Nanobody swaps against a DUF771 domain-containing protein

The target, a DUF771 domain-containing protein from Lactococcus, has this sequence: MEQQMLTAQVTLVIPEDKVLIDKVEYQELKKSHLVTIDSMQEFCSYAGWSPDTMTKILLKPSIRNSIDIERNEEGWAYYGLGQGNHWWFLAEQAMDFIKNDLKKYIGK

The starting nanobody, numbered sequentially like the target, is: QVQLQESGGGLVQAGGSLRLSCVASGRTISNDLVVWFRQAPGKERKFVAAINGSRIFYAESVKGRFTISRDNAKNTVHLQMNSLKPEDTAVYYCHSTSRETSKQYWGKGTQVTVSS

A model of the two together, with the target as the first chain:
Amino acid sequence: MEQQMLTAQVTLVIPEDKVLIDKVEYQELKKSHLVTIDSMQEFCSYAGWSPDTMTKILLKPSIRNSIDIERNEEGWAYYGLGQGNHWWFLAEQAMDFIKNDLKKYIGK
Amino acid sequence: QVQLQESGGGLVQAGGSLRLSCVASGRTISNDLVVWFRQAPGKERKFVAAINGSRIFYAESVKGRFTISRDNAKNTVHLQMNSLKPEDTAVYYCHSTSRETSKQYWGKGTQVTVSS
């Protein structure tokens, strides 16, 4: 692994939407930032629940009307209902749901 | 400041083709999740197609007929719609989710009308 070096006496303008970081750090940041969770199985792996149980919860009308992006512009879940369609989720909002909201539905 | 602008809609006969474009301004969307939705009058908004990096997803109803693609040089995502049917008539919306901030952006929509 070769080391990045900056030698003084040269002023570089870094555009507003860019930062200077090493290549390895950049690759780790890209790997650690999920934009989507791409299946019910993956979503359930983070929650520790079975897909059957999670699906029943997410199909409750009060929950679905809130999180289904087809029903709410601020939604974050793509419902995989019907043959050939797949569940997937916006990762940040899905993880927030697991952390803050899922416990309310334990035992139901 | 961030805006998504759809274009390329219009009136087309069944069996015809249209190419929609979603152009972003105010930020680069090359690494964003970009999704096309459509909404017919009086109906729920429906997922059509998504591009997330190299991964592409389609609603079953459009597989084989629609193709989503990305032109990063122009900060644009396209939806090529072939073999159009009257059932494809809707307002088509572009939506993006920032990989860096998870912030969501919606376009204003472009009308597609498929006549028999």

All structures and binding effects here, however believable, come from computation rather than measurement.

What does V35Y+T101N do to the starting design, the first parent? Predicted affinity is far lower. The binder's V35 in CDR1 rests against target Y78, while T101 in CDR3 has no stable partner. Tyrosine may be too bulky here, but the variant has no reliable placement on the target, and the two effects cannot be separated.

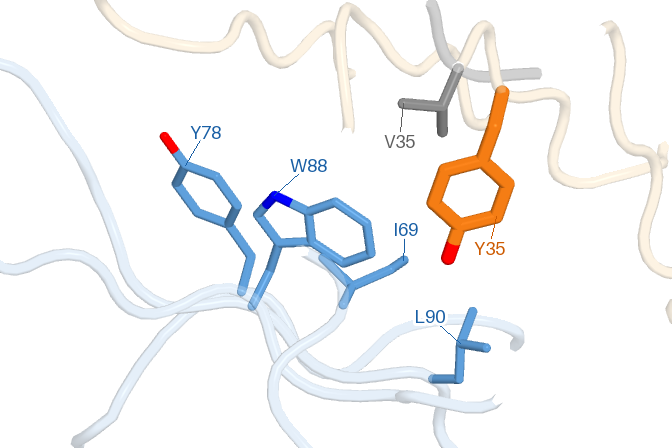
V35Y near target Y78 and W88, with the old side chain gray, the new one orange and target residues blue. Each close-up shows one of several predicted models, with close polar atoms joined by dashes; the discussion ignores those that don't recur across predictions.

How does L33S+R99K compare? It ranks far lower, with no dependable model of the complex. In the parent, L33 in CDR1 lies against target V35 and W88, and R99 in CDR3 also leans on target V35. Lysine keeps the charge, whereas serine gives up a hydrophobic surface, making L33S the likelier cause.

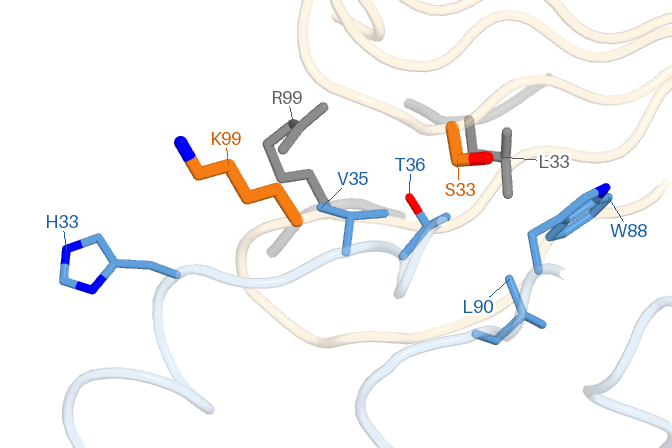
L33S+R99K near target V35 and W88.

What happens with N52Q+R99K? Predicted affinity is higher, and this variant becomes the parent. K99 keeps the contact with target V35. In CDR2, N52 hydrogen-bonds to target T36, whereas the longer Q52 only grazes target V35. Elsewhere, binder F57 meets target W88 and binder S102 gains a backbone hydrogen bond to target Q93, while binder E60 loses one to target N85. Neither swap can take sole credit.

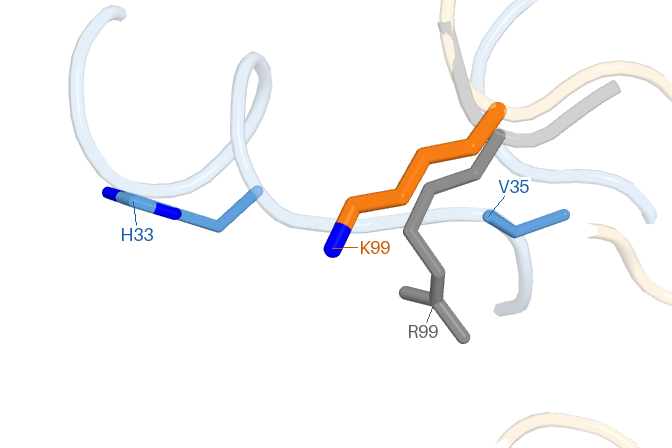
R99K beside target H33 and V35.

What follows from F57L in CDR2? The modelled interface improves, and L57 is carried forward. Both side chains lie against target H86 and W88, and binder L33 loses its touch on target T36. The smaller, flexible leucine may fit those rings more comfortably, though the contacts do not explain the gain.

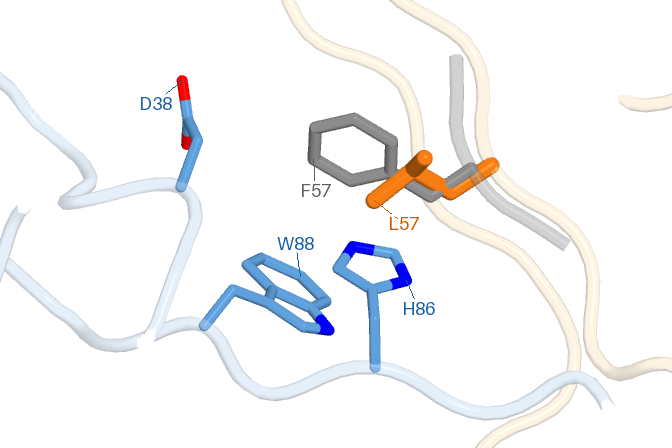
F57L beside target H86 and W88.

Where does V34M+A50W stand? It ranks higher and becomes the parent. Binder position 34 in CDR1 has no lasting target contact either way. In CDR2, A50 touches target W88, while the broad ring of W50 covers both W88 and D38. Binder Q52 now hydrogen-bonds to target T36 and the target V35 backbone. Binder L33 trades target W88 for T36, and binder F37 leaves target Y78. Tryptophan plausibly fills spare room, although M34 may contribute indirectly.

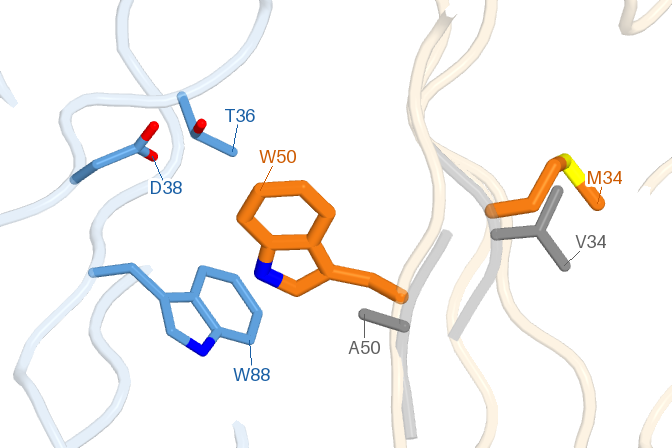
V34M+A50W, with target T36, D38 and W88.

What is the effect of L33S+Q52H? It is predicted to diminish binding sharply, and no trustworthy arrangement emerges. The parent's L33 and Q52 both engage target V35 and T36, one by packing and the other by hydrogen bonds. Serine offers little to pack with, and histidine may not reproduce glutamine's bonding geometry.

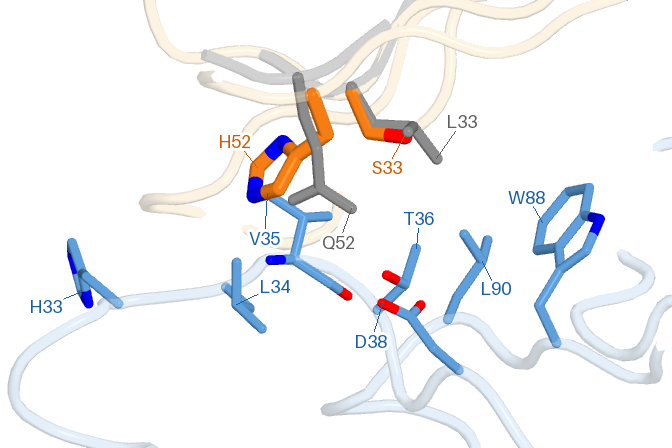
L33S+Q52H laid onto the parent's pose, near target V35 and T36.

How does L33I+Q104G fare? Predicted affinity is much lower, and the binder's position is uncertain. Isoleucine branches closer to the backbone than leucine, which may alter the fit against target V35 and T36. In CDR3, Q104 hydrogen-bonds to the target G75 backbone and rests on target L90, and glycine has no side chain for either job. Either swap could be responsible.

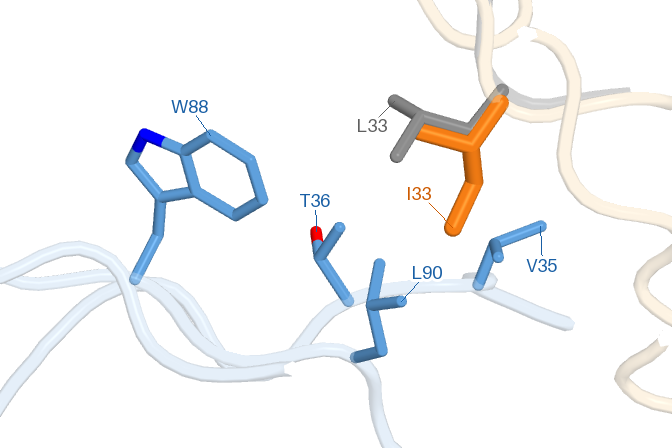
L33I laid onto the parent's pose, near target V35 and T36.

What comes of K99R? The ranking is essentially unchanged, and the parent stays. Both long, positive side chains lie against target V35 and seem interchangeable here. This hints that N52Q mattered more in the earlier pair, although the surrounding residues have since changed.

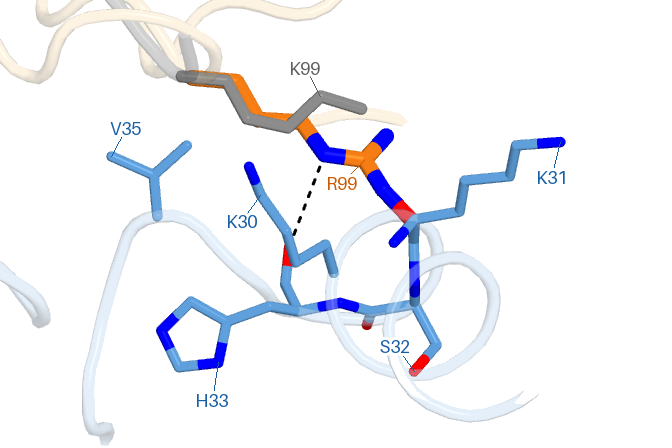
K99R beside target H33 and V35.

What does L33V do on its own? The modelled interface deteriorates severely. Valine still touches target V35 and T36, and binder V35 gains contact with target W88. However, binder Q52 loses its hydrogen bonds and binder R55 leaves target L34. Leucine's particular shape probably keeps these neighbors in place, so hydrophobicity alone seems insufficient.

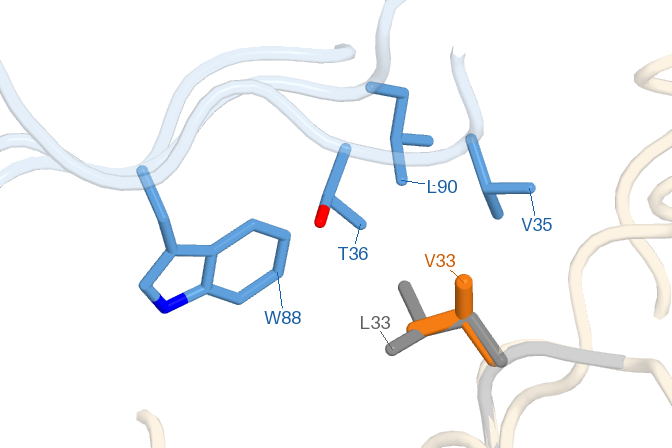
L33V beside target V35 and T36.

How does the complex respond to S102E in CDR3? Predicted affinity is far lower. Serine sits against target E92 and makes a backbone hydrogen bond to target Q93. Glutamate loses that bond and puts a negative charge next to E92, so repulsion is the likely cause. Binder Q52 also loses its bond to the target V35 backbone.

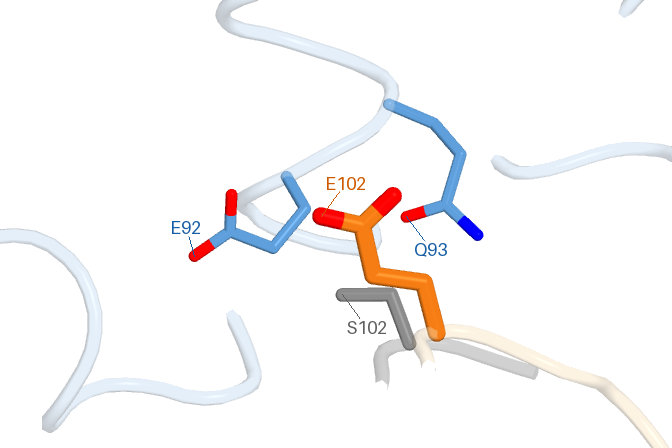
S102E beside target E92 and Q93.

What about T97I, also in CDR3? This variant ranks much lower. Threonine touches target V35 and L90, but isoleucine, though larger and more hydrophobic, keeps only L90. Binder R45 stops resting on target E70, and binder E60 loses the backbone bond to target N85 that it makes in this parent. The extra bulk may shift the binder's seating.

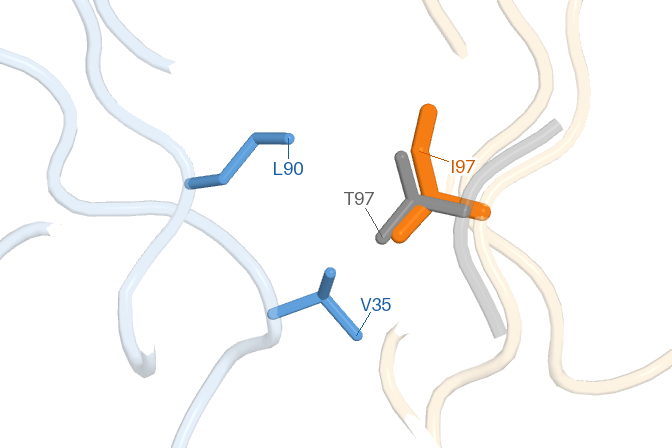
T97I beside target V35 and L90.

Where does N31T+W50A land? Predicted affinity is lower. In CDR1, N31 merely brushes target V35, and threonine makes no sustained contact. A50 keeps target W88 but no longer reaches D38. Binder L33 and F37 regain target W88 and Y78, while Q52 loses its hydrogen bonds. This largely reverses the changes seen with V34M+A50W, suggesting that tryptophan supports Q52, though N31T may share in the decline.

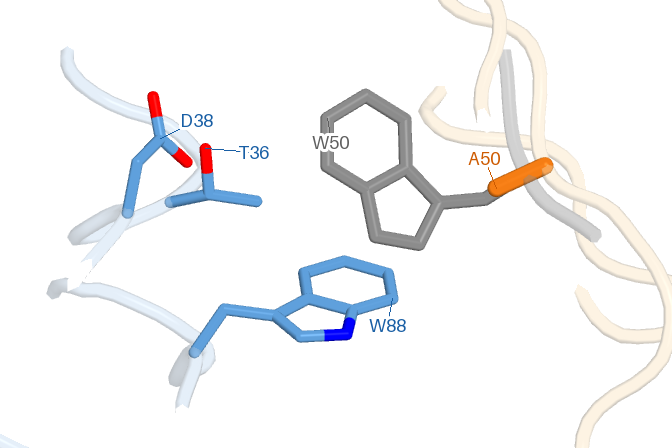
W50A beside target T36, D38 and W88.

What results from T97A+K99L? The pair is predicted to diminish binding greatly. Both parent residues touch target V35, and neither replacement does: A97 keeps only target L90, and L99 just skims target L34 and E92. Binder S102 also stops packing against E92. Uncovering target V35 is a plausible cause, with each swap's share unknown.

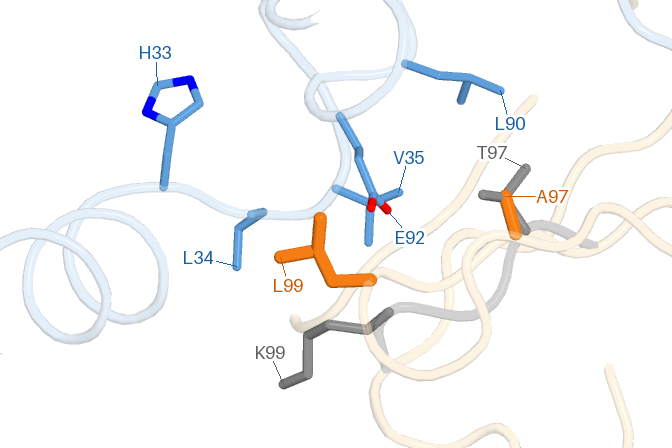
T97A+K99L near target V35, L90 and E92.

How does R55Y+K99F rank? It comes out about level, so the parent is kept. In CDR2, Y55 retains arginine's contact with target L34 but cannot form its salt bridge to target D38. F99 lies against target V35 and adds H33. Either the new packing offsets the lost charge pair, or neither matters much.

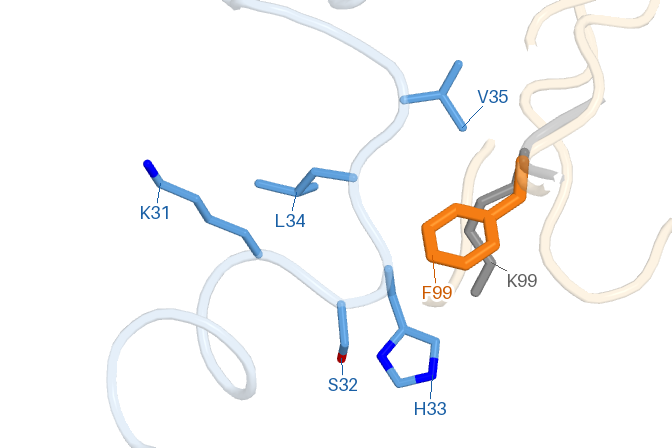
K99F beside target H33 and V35.

What does L33F+T101L bring? The modelled interface deteriorates badly. F33 keeps target V35 and T36 and extends to W88 and L90, yet binder Q52 loses its hydrogen bonds. The ring may crowd the site, so wider contact need not mean a better fit. Binder position 101 has no stable partner before or after, but an indirect effect remains possible.

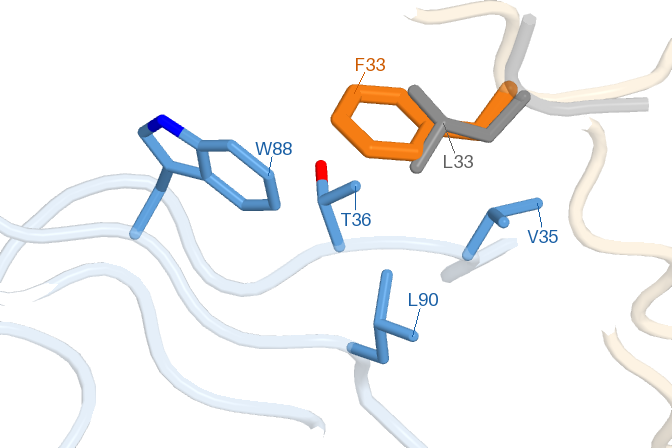
L33F among target V35, T36, W88 and L90.

What is the outcome of W50I+T97I? Predicted affinity is much lower, and the model cannot place the binder convincingly. Isoleucine lacks the broad face that W50 presents to target D38 and W88, and the binder also gives up the threonine touching target V35 and L90. T97I is very costly alone, so the effect of W50I stays unclear.

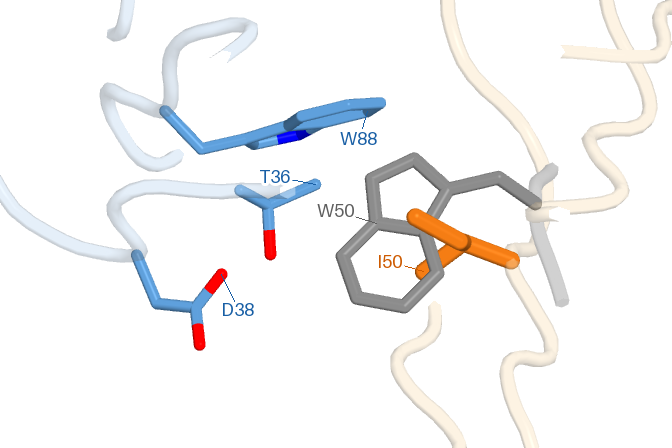
W50I near target D38 and W88.

How does W50A+Q52R turn out? It ranks far lower, without a credible bound arrangement. Alanine removes the ring covering target D38 and W88, while long, charged arginine replaces the amide bonded to target V35 and T36. The drop exceeds that of N31T+W50A, which suggests that arginine suits binder position 52 poorly.

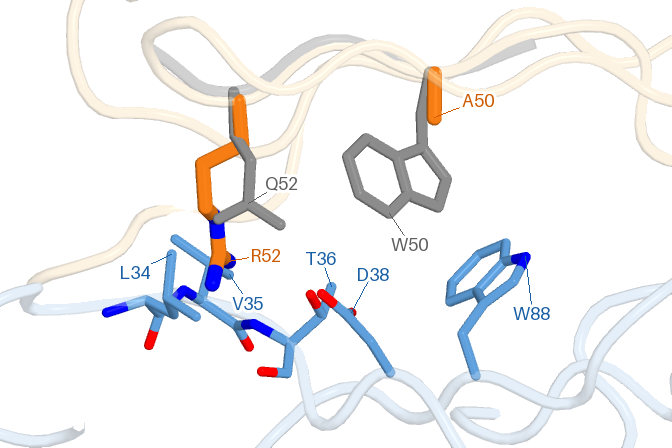
W50A+Q52R laid onto the parent's pose, near target V35, T36, D38 and W88.

What happens with L57F+T101L? It is predicted to diminish binding substantially. In this parent L57 touches target W88, and F57 adds H86, while L101 makes no steady contact. Binder R55 gains a hydrogen bond to target T36, but Q52 loses its bonds to T36 and the target V35 backbone. The result agrees with the earlier preference for L57, though T101L may contribute.

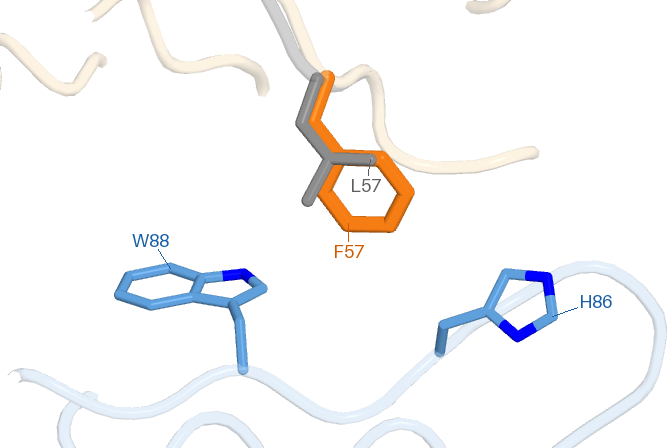
L57F beside target H86 and W88.

What does T101S do? Predicted affinity is about the same, and the parent stands. Neither small hydroxyl side chain holds a target contact, which probably explains the tolerance. It does not show that larger residues are harmless here.

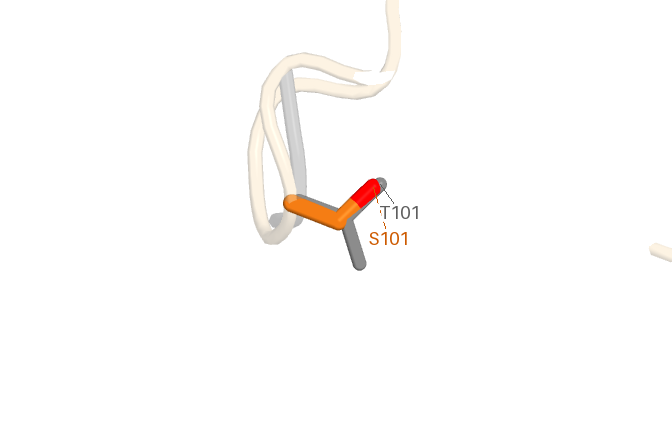
T101S, with no target residue close enough to draw.

The best design carries V34M+A50W+N52Q+F57L+R99K and ranks far higher than the start, with a confidently modelled interface: QVQLQESGGGLVQAGGSLRLSCVASGRTISNDLMVWFRQAPGKERKFVAWIQGSRILYAESVKGRFTISRDNAKNTVHLQMNSLKPEDTAVYYCHSTSKETSKQYWGKGTQVTVSS

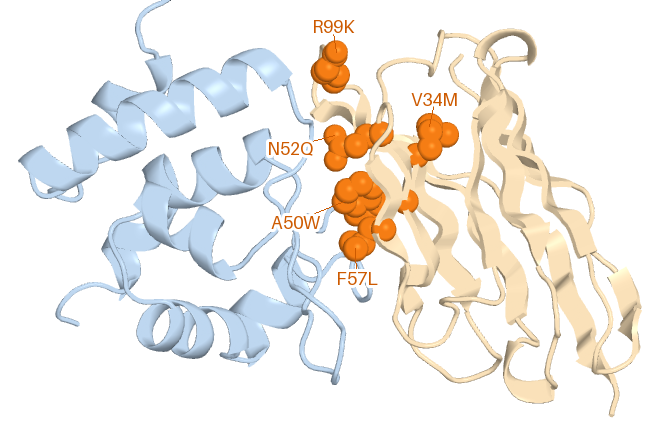
The final complex, with the target pale blue, the binder pale orange and side chains that differ from the start as orange spheres.

The predictions favor a closely fitted cover over target V35, T36, W88 and L90. On the binder, that means leucine at 33, a broad tryptophan at 50, glutamine for hydrogen bonding at 52, leucine at 57 and a compact threonine at 97. Position 99 accepts lysine or arginine, and phenylalanine alongside Y55, all of which reach target V35. A small, neutral serine suits 102, while 101 takes threonine or serine.

The rest of the modelled interface includes binder Q104 against target G75 and L90, and R55 paired with target D38. In the framework, F37, F47 and W106 cover target I69, Y78 and W88, E44 and R45 form salt bridges with target R71 and E73, and E60 meets target G84 and N85. These framework positions are never varied, so their preferences are unknown.

The predictions disfavor reshaping L33, enlarging T97, placing a negative charge beside target E92, and adding bulk at the expense of Q52's hydrogen bonds.